# An antibody Fv against a bacterial antibiotic biosynthesis monooxygenase

The surface this Fv covers on its target, a bacterial antibiotic biosynthesis monooxygenase, comprises a helical stretch mixing hydrophobic and charged side chains, the acidic strand after it, and a loop near the N-terminus. All structures and binding outcomes here are computed predictions, with nothing measured.

Target: MKYIFEITIKDGCSEEDYIQAWKNGSTIIQKQEGAQGTKLYKKNGEEGKFIAIASWESKESRDKAMENLKSIDAGVQKILSKHREYGDIEALGNFEEVAKVEPK

Starting Fv: VH: EVQLLESGGGVVQPGGSLRLSCAASGFTLYRHAMNWVRQAPGRGLEWVSAIRGRSRRTYYADSVKGRFTISRDNSKNTLYLQMNSLRAEDTAVYYCAKLRTLRRKKSGGRHFDYWGQGTLVTVSS VL: DIVMTQSPLSLPVTPGEPASISCRSSQSGLDLFFLFTIDWYLQKPGQSPQLLIYLFSDRASGVPDRFSGSGSGTDFTLKISRVEAEDVGVYYCMQRGSRYRTFGQGTRLEIK

Computed backbone of the complex, before any changes:
């Protein structure tokens, strides 16, 4: 299962600051059960645009992980939220794999 | 210098309409999320609506959804709030606000907000 | 809909004494995009609101270090270690999600 969101870097913010804040928060999230890695992609031909693609064992495992993160202290919540200070976030949602073609 | 100047308030009958304007100077309005926040006389702050910068997505408080429309004119650097089907409970000072922004002078930023002085809307029979 | 509930609504304080304002959300800190954040605003008499604390605990530019924010989950606190006369006004917490913002009712701080 993939969780996907789009990022637009805010005016006056650096891409490097966004990337670091995203990495710091993602490192915490990737410790949750069912997390299967995450990647951040910069959109070619469009400044300040990224897409993040997080892999999860299932929608249920991600939902449980997010619920476990609700009760964390403000220091950890701040790290998880910091990337939103540098970018506007829009979720595209949860995606299930329905077909696959392997390279030969 | 960043400035926000609201206008278009006044007295209107229940069921009537008004259009508020917020002229922005010192920054490019369409690159930032902009908000309307209202405050009824002697009451607290209530967030009303936001428009995102480049994505142009709009969001509304449930109390105004379907009646109010946020928009902007990038050529005039002006934010708008179209208010229809006005009710007595819409009586308030309406603020235009740029909530939390980084200072251009510092890498990594400091966070400031900017608010206008407000414009009064009175819905009275 | 998230409701932010502040307590107390009125807070008379003797200058030099500490003050504490609580803010509770009707839901925990997650939204569609991970977590919402808590900002605090001060509206001084006759003025527009101004940002005091953002991202739970970070002070806005020019805000004295006697102001501090804390909390987690649904419960958040603004503390003033020593109240000064210039601190008079109405304090609001605000939940800031990716889409929506919600203010508490406000806490009016007054000098005894």
């Amino acid at each position: 299962m993939k969780y996907i969101f789009e990022i637009t870097i805010k005016d006056g913010c650096s891409e490097e600051d966004y990337i670091q804040a995203w990495k710091n928060g993602s490192t915490i999230i990737q410790k949750q059960e069912g997390a299967q890695g995450t990647k951040l992609y910069k959109k070619n031909g469009e400044e300040g645009k990224f897409i993040a693609i997080a892999s999860w064992e299932s929608k249920e495992s991600r939902d449980k992980a997010m619920e476990n993160l609700k009760s964390i202290d403000a220091g950890v919540q701040k790290i998880l939220s910091k990337h939103r200070e540098y970018g506007d976030i829009e979720a595209l949602g949860n995606f299930e794999e329905v077909a696959k073609v392997e390279p030969k | 210098e960043v400035q926000l100047l609201e206008s278009g308030g006044g007295v209107v009958q229940p069921g009537g309409s008004l259009r508020l304007s917020c002229a922005a100077s010192g920054f490019t309005l369409y690159r930032h999320a902009m908000n309307w926040v209202r405050q009824a006389p002697g009451r607290g702050l209530e967030w009303v609506s936001a428009i995102r910068g480049r994505s142009r997505r709009t969001y509304y408080a449930d109390s105004v959804k379907g009646r109010f429309t946020i928009s902007r004119d990038n050529s005039k650097n002006t934010l708008y709030l179209q208010m229809n089907s006005l009710r007595a409970e819409d009586t308030a000072v309406y603020y235009c606000a740029k909530l939390r922004t980084l200072r251009r002078k510092k890498s990594g930023g400091r966070h400031f907000d900017y608010w206008g002085q407000g414009t009064l809307v009175t819905v009275s029979s | 809909d998230i409701v932010m509930t502040q307590s107390p609504l009125s807070l008379p304080v003797t200058p030099g004494e500490p003050a504490s304002i609580s803010c509770r959300s009707s839901q925990s800190g997650l939204d569609l995009f991970f977590l919402f954040t808590i900002d605090w605003y001060l509206q001084k008499p006759g003025q527009s609101p101004q940002l005091l604390i953002y991202l739970f605990s970070d002070r806005a530019s020019g805000v004295p270090d006697r102001f501090s924010g804390s909390g987690s989950g649904t419960d958040f606190t603004l503390k003033i270690s020593r109240v000064e006369a210039e601190d008079v006004g109405v304090y609001y917490c605000m939940q800031r999600g990716s889409r929506y913002r919600t203010f508490g009712q406000g806490t009016r701080l007054e000098i005894k």

Numbering is sequential along each chain. Binder residues carry HC (heavy chain) or LC (light chain), and unprefixed residues are the target's. Each variant is built on and compared with the template, the best design so far.

## The heavy-chain loops and CDR-L3

The first variant is HC L102Q + LC R96G. HC L102 rests on Y86, while LC R96 hydrogen-bonds to R84 through backbone and sits near the like-charged K10. Predicted binding drops sharply. The model cannot place the variant reliably, so I can't tell which swap is responsible.

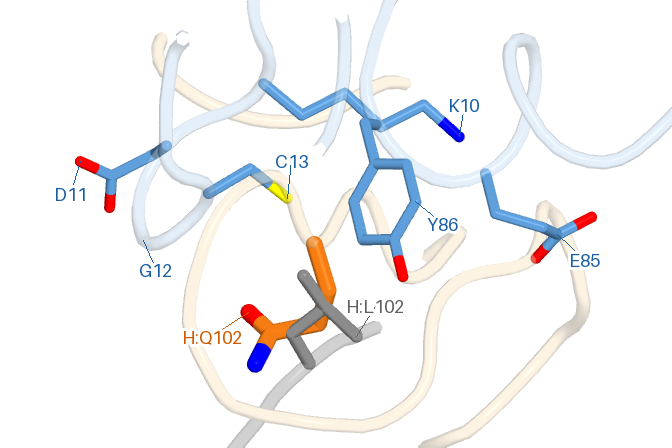
HC L102Q overlaid on the template's pose near E85 and Y86, with the old side chain gray, the new one orange and target residues blue. The close-ups each come from a single predicted structure, whose polar contacts are dashed; the description keeps to bonds found in a majority of the models.

HC R31Y + HC R52K replaces arginines salt-bridged to D11 and E90, respectively. According to the model, binding is essentially unaffected, and the template stays. The tyrosine still touches D11, the lysine reaches the I89 backbone, and HC R57 pairs with E6, perhaps offsetting the lost bridges.

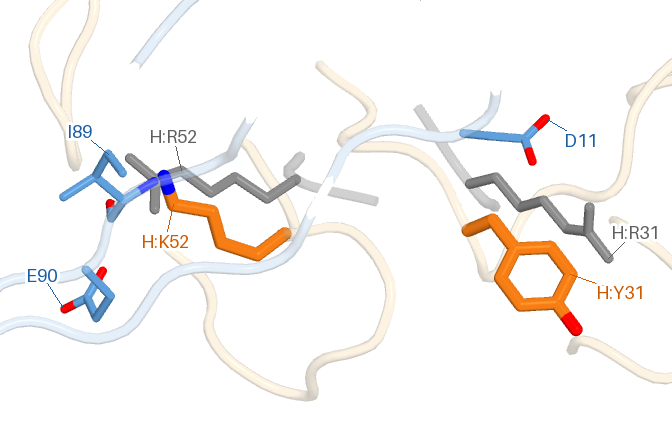
HC R31Y + HC R52K with D11, I89 and E90.

## The light chain along helix and strand

In LC L30F + LC F36Y, the leucine lies against K70 and the phenylalanine grazes S81 and R84. I read the prediction as a gain, and this becomes the template. LC F30 keeps K70 and LC Y36 stays peripheral. Elsewhere, HC R54 meets D11, HC R104 meets S14 and LC F76 meets Q77, though LC F33 leaves A91. The benefit may come from reseating the whole Fv.

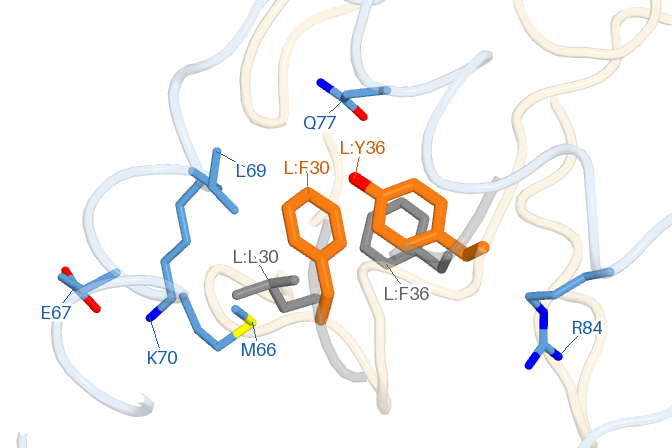
LC L30F + LC F36Y with M66, L69, K70, Q77 and R84.

LC S98Q lengthens a serine that only brushes R84. Predicted binding rises, and the swap is kept. Glutamine lies along D88 and I89 and hydrogen-bonds to the I89 backbone. Its reach and amide presumably suit this strand, outweighing a lost bridge from HC R54 to D11.

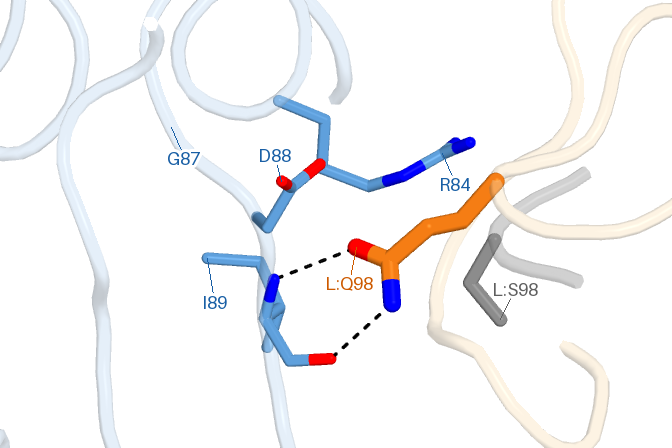
LC S98Q with R84, D88 and I89.

Next is LC F30M + LC F34L + LC F56Y. LC F30 now covers L69, K70 and L80, LC F34 skims R84, and LC F56 covers A74, Q77 and K78. The model has binding decreasing steeply. No dependable pose emerges, so disturbed aromatic packing is only a guess.

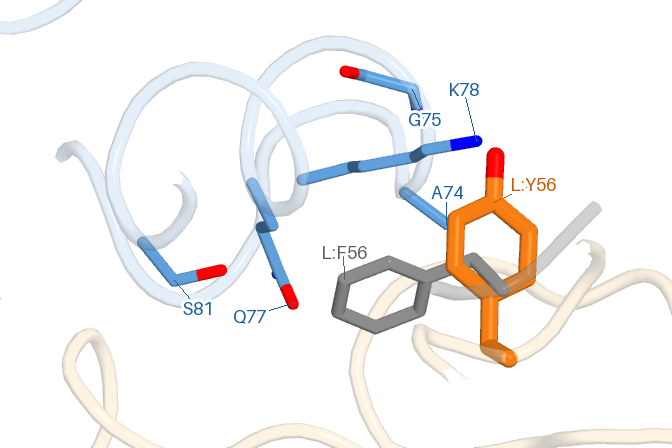
LC F56Y with A74, Q77, K78 and S81.

LC L32W + LC G97S changes a leucine with no steady partner and a glycine just reaching R84. This looks like a predicted gain, and both swaps carry forward. Neither new residue holds a contact; LC F33 picks up F5, and LC R99 loses its E90 bridge. The contacts don't explain the improvement.

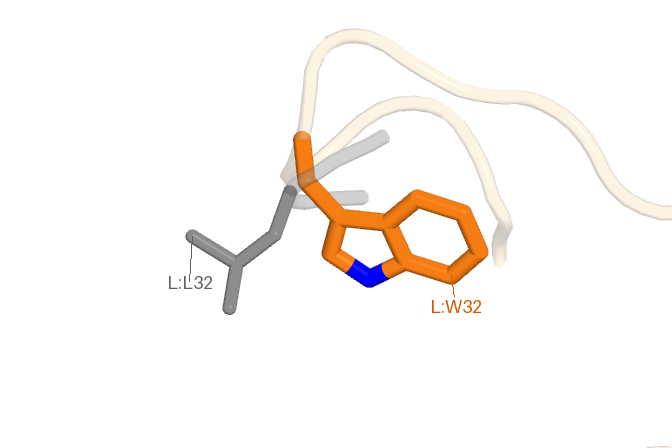
LC L32W, with no target residue close enough to draw.

## CDR-L1 and its neighbours around R84

HC S107K + HC R110N + LC L35F alters two heavy-chain residues that stand clear of the target, plus a leucine with a backbone hydrogen bond to R84. Computed binding falls. The heavy-chain positions remain free, while LC F35 meets S81 without that bond and LC F30 trades M66 for Q77. The ring may displace the loop.

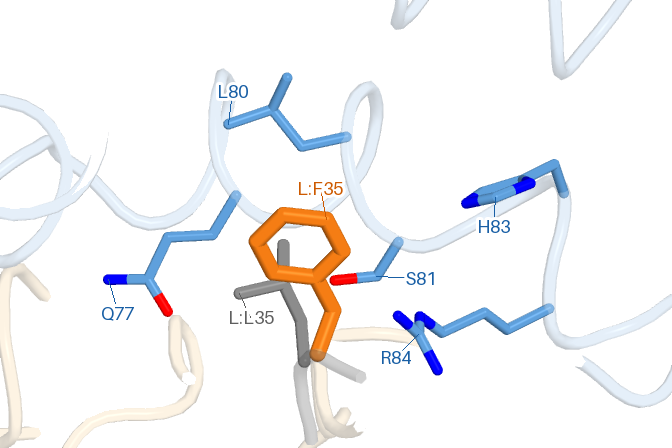
LC L35F with Q77, L80, S81 and R84.

In LC D31N + LC F34I, the aspartate has no steady contact and the phenylalanine skims R84. The model predicts weaker binding. Neither replacement engages, and although LC R96 gains an E85 bridge, LC F30 loses M66 and LC F33 loses F5. I suspect an indirect effect on loop shape.

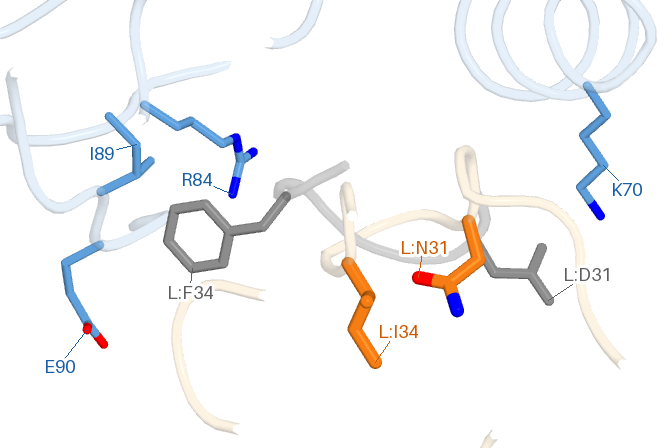
LC D31N + LC F34I with K70, R84, I89 and E90.

LC Y36P + LC T37S changes residues at the fringe of S81 and R84, the threonine also grazing E85. I'd call the prediction a non-event, so the template stands. Both positions remain marginal. New contacts with Y3, A91 and Q77 seem to balance lost ones with K70, M66 and L80.

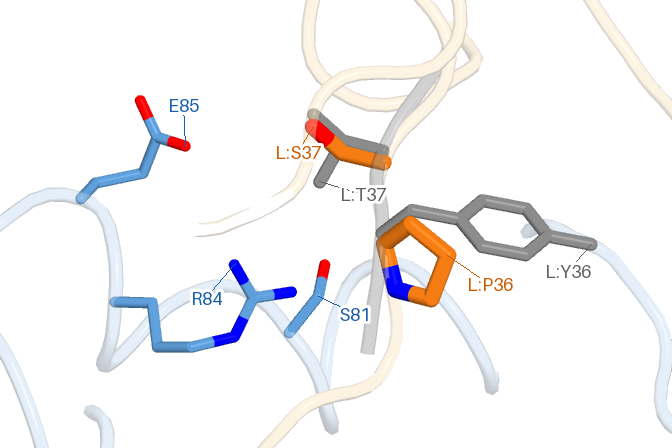
LC Y36P + LC T37S with S81, R84 and E85.

LC F33S + LC L35F removes a ring lying against F5 and H83 and enlarges the leucine bonded to R84. Predicted binding plunges. The serine finds no partner, and LC F35 touches L80 and R84 without the hydrogen bond. Losing both anchors together may be the trouble.

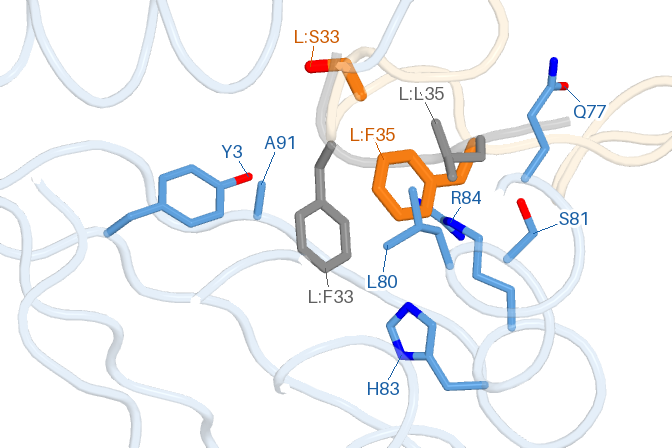
LC F33S + LC L35F with Y3, L80, H83 and R84.

HC R100A + LC F34E + LC L35F changes the arginine paired with E85, the ring skimming R84 and that same leucine. In the model, binding decreases. The alanine loses the bridge, the glutamate only grazes R84, and LC F35 shifts to L69 and L80. The missing charge pair and the shifted loop are both plausible causes.

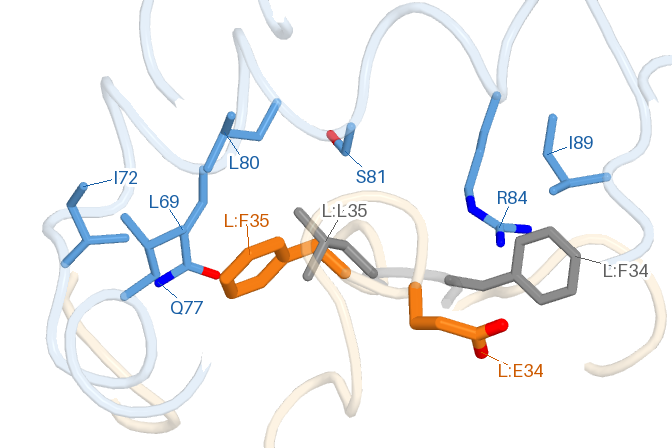
LC F34E + LC L35F with L69, L80 and R84.

## The helix face and the strand

In LC F34Y + LC L55H + LC Q98M, the phenylalanine skims R84, the leucine lies on K78 and E85, and the glutamine holds D88 and I89. I read this as a large predicted loss. Yet the tyrosine settles against R84, and the histidine adds K82 and a hydrogen bond to S81. Methionine keeps the strand contacts but loses the I89 hydrogen bond, and HC R52 loses a D88 bridge. Those polar losses may outweigh the extra contact.

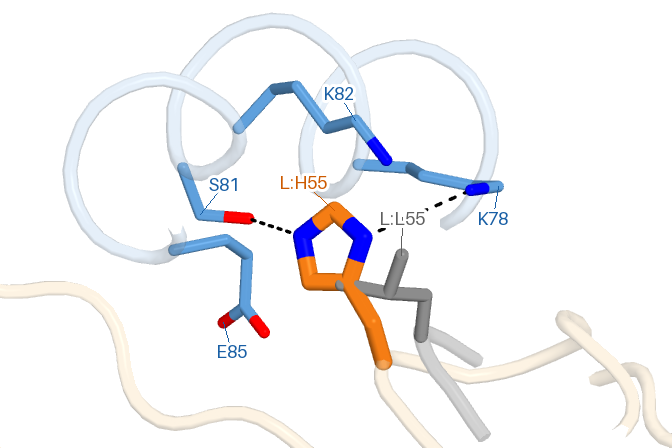
LC L55H with K78, S81, K82 and E85.

LC F34Y + LC Y36F + LC S57T involves only glancing contacts, with R84, with S81 and R84, and with K78, respectively. Computed binding stays about level, and the template is unchanged. All the replacements remain peripheral, which suggests the tyrosine alone was not the previous variant's problem.

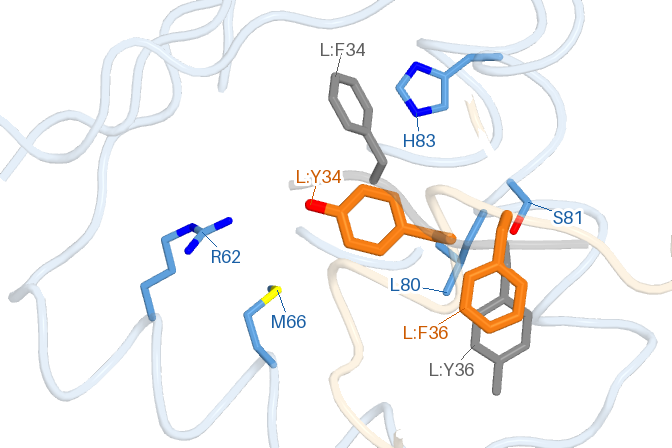
LC F34Y + LC Y36F with L80, S81 and H83, the old binder overlaid on the new pose.

## CDR-L1 between helices and sheet

HC S107K + LC F33S + LC Y36P changes a free serine, the ring on F5 and H83, and the tyrosine grazing S81 and R84. The model predicts increased binding, making this the template. The lysine stays free and the proline marginal, but LC S33 hydrogen-bonds to Y3. LC W32 now contacts G25 and L80 and bonds to the L80 backbone. I infer that the loop rearranges to seat the tryptophan. Each swap appeared earlier without a gain, so context evidently matters.

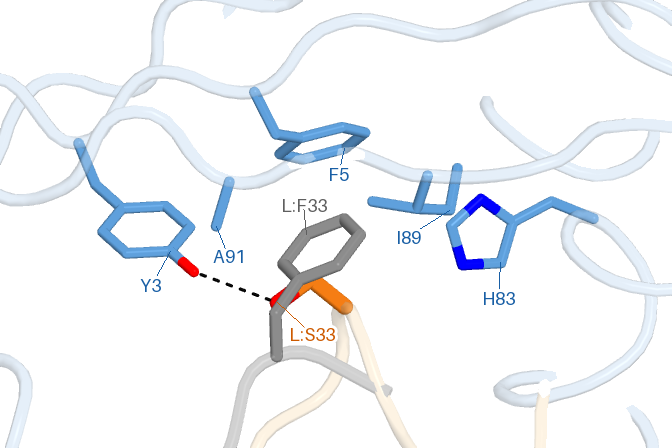
LC F33S with Y3, F5, H83 and A91.

In LC L35F + LC T37S, the leucine now covers Q77, L80 and S81 and bonds to R84, while the threonine grazes S81, R84 and E85. To me, the prediction is a loss. The ring keeps the bond but loses L80, the serine stays marginal, and HC R57 loses its E90 bridge. Every variant containing LC L35F has scored as a setback, suggesting a poor fit, though it is never tested alone.

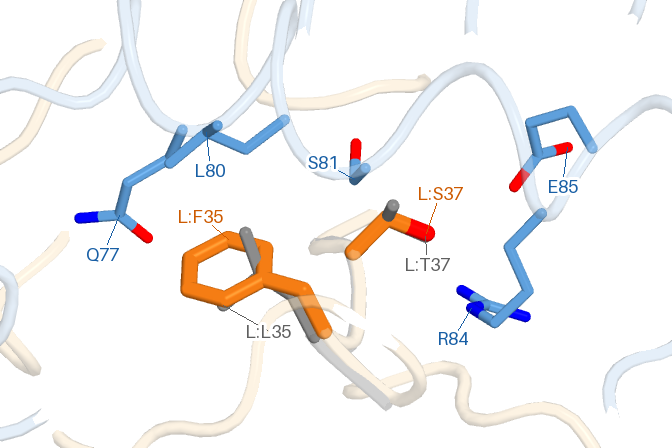
LC L35F + LC T37S with Q77, L80, S81 and R84.

LC S33W + LC F34M + LC T37R replaces the serine bonded to Y3, a ring now on A91, and the peripheral threonine. Predicted binding drops steeply. The model finds no convincing pose; the added bulk may crowd the loop.

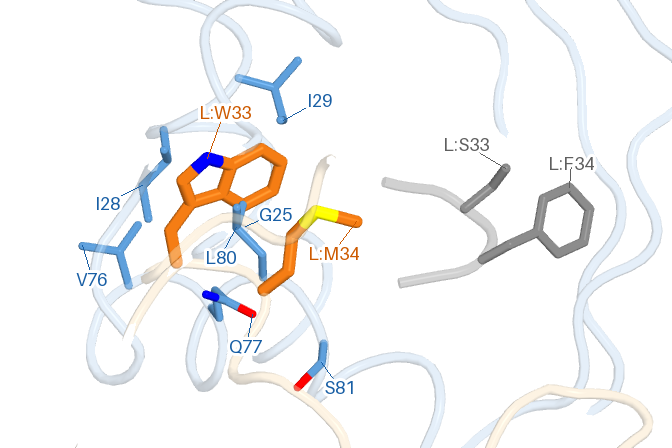
LC S33W + LC F34M overlaid on the template's pose, with G25, I29, Q77 and L80.

## What the target wants

The best design carries HC S107K + LC L30F + LC L32W + LC F33S + LC F36P + LC G97S + LC S98Q. Its modelled interface is confident, and its predicted binding is far better than the starting Fv's.

Final Fv: VH: EVQLLESGGGVVQPGGSLRLSCAASGFTLYRHAMNWVRQAPGRGLEWVSAIRGRSRRTYYADSVKGRFTISRDNSKNTLYLQMNSLRAEDTAVYYCAKLRTLRRKKKGGRHFDYWGQGTLVTVSS VL: DIVMTQSPLSLPVTPGEPASISCRSSQSGFDWSFLPTIDWYLQKPGQSPQLLIYLFSDRASGVPDRFSGSGSGTDFTLKISRVEAEDVGVYYCMQRSQRYRTFGQGTRLEIK

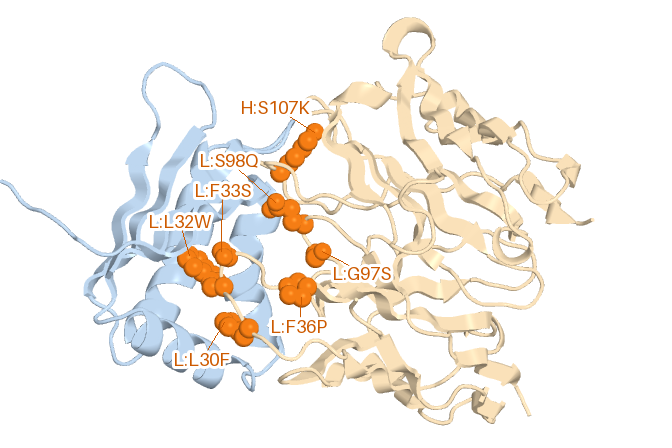
The final complex, with the target pale blue, the binder pale orange and changed side chains as orange spheres.

The predictions favor a CDR-L1 that covers the target's hydrophobic surfaces. LC W32 nestles among F5, W22, I29, L80 and H83, and LC F30 spans M66, L69, K70, I72 and L80. Beside them, the favored loop has a small polar residue at LC 33 for Y3, aspartate at LC 31 for R62, and leucine at LC 35. LC L55, LC F56 and LC D58 surround K78, while HC L102 covers Y86.

The acidic rim suits arginines: HC R54 for D11, HC R100 for E85, HC R52 for D88, and HC R57 and LC R99 for E90. Glutamine at LC 98, which bonds to the I89 backbone, is the only gain isolated to one swap.

The predictions tolerate variety at LC 36. They argue against phenylalanine at LC 35, non-aromatic residues at LC 34, and giving up the LC 98 amide, HC R100 or HC L102, though all these warnings come from combined swaps.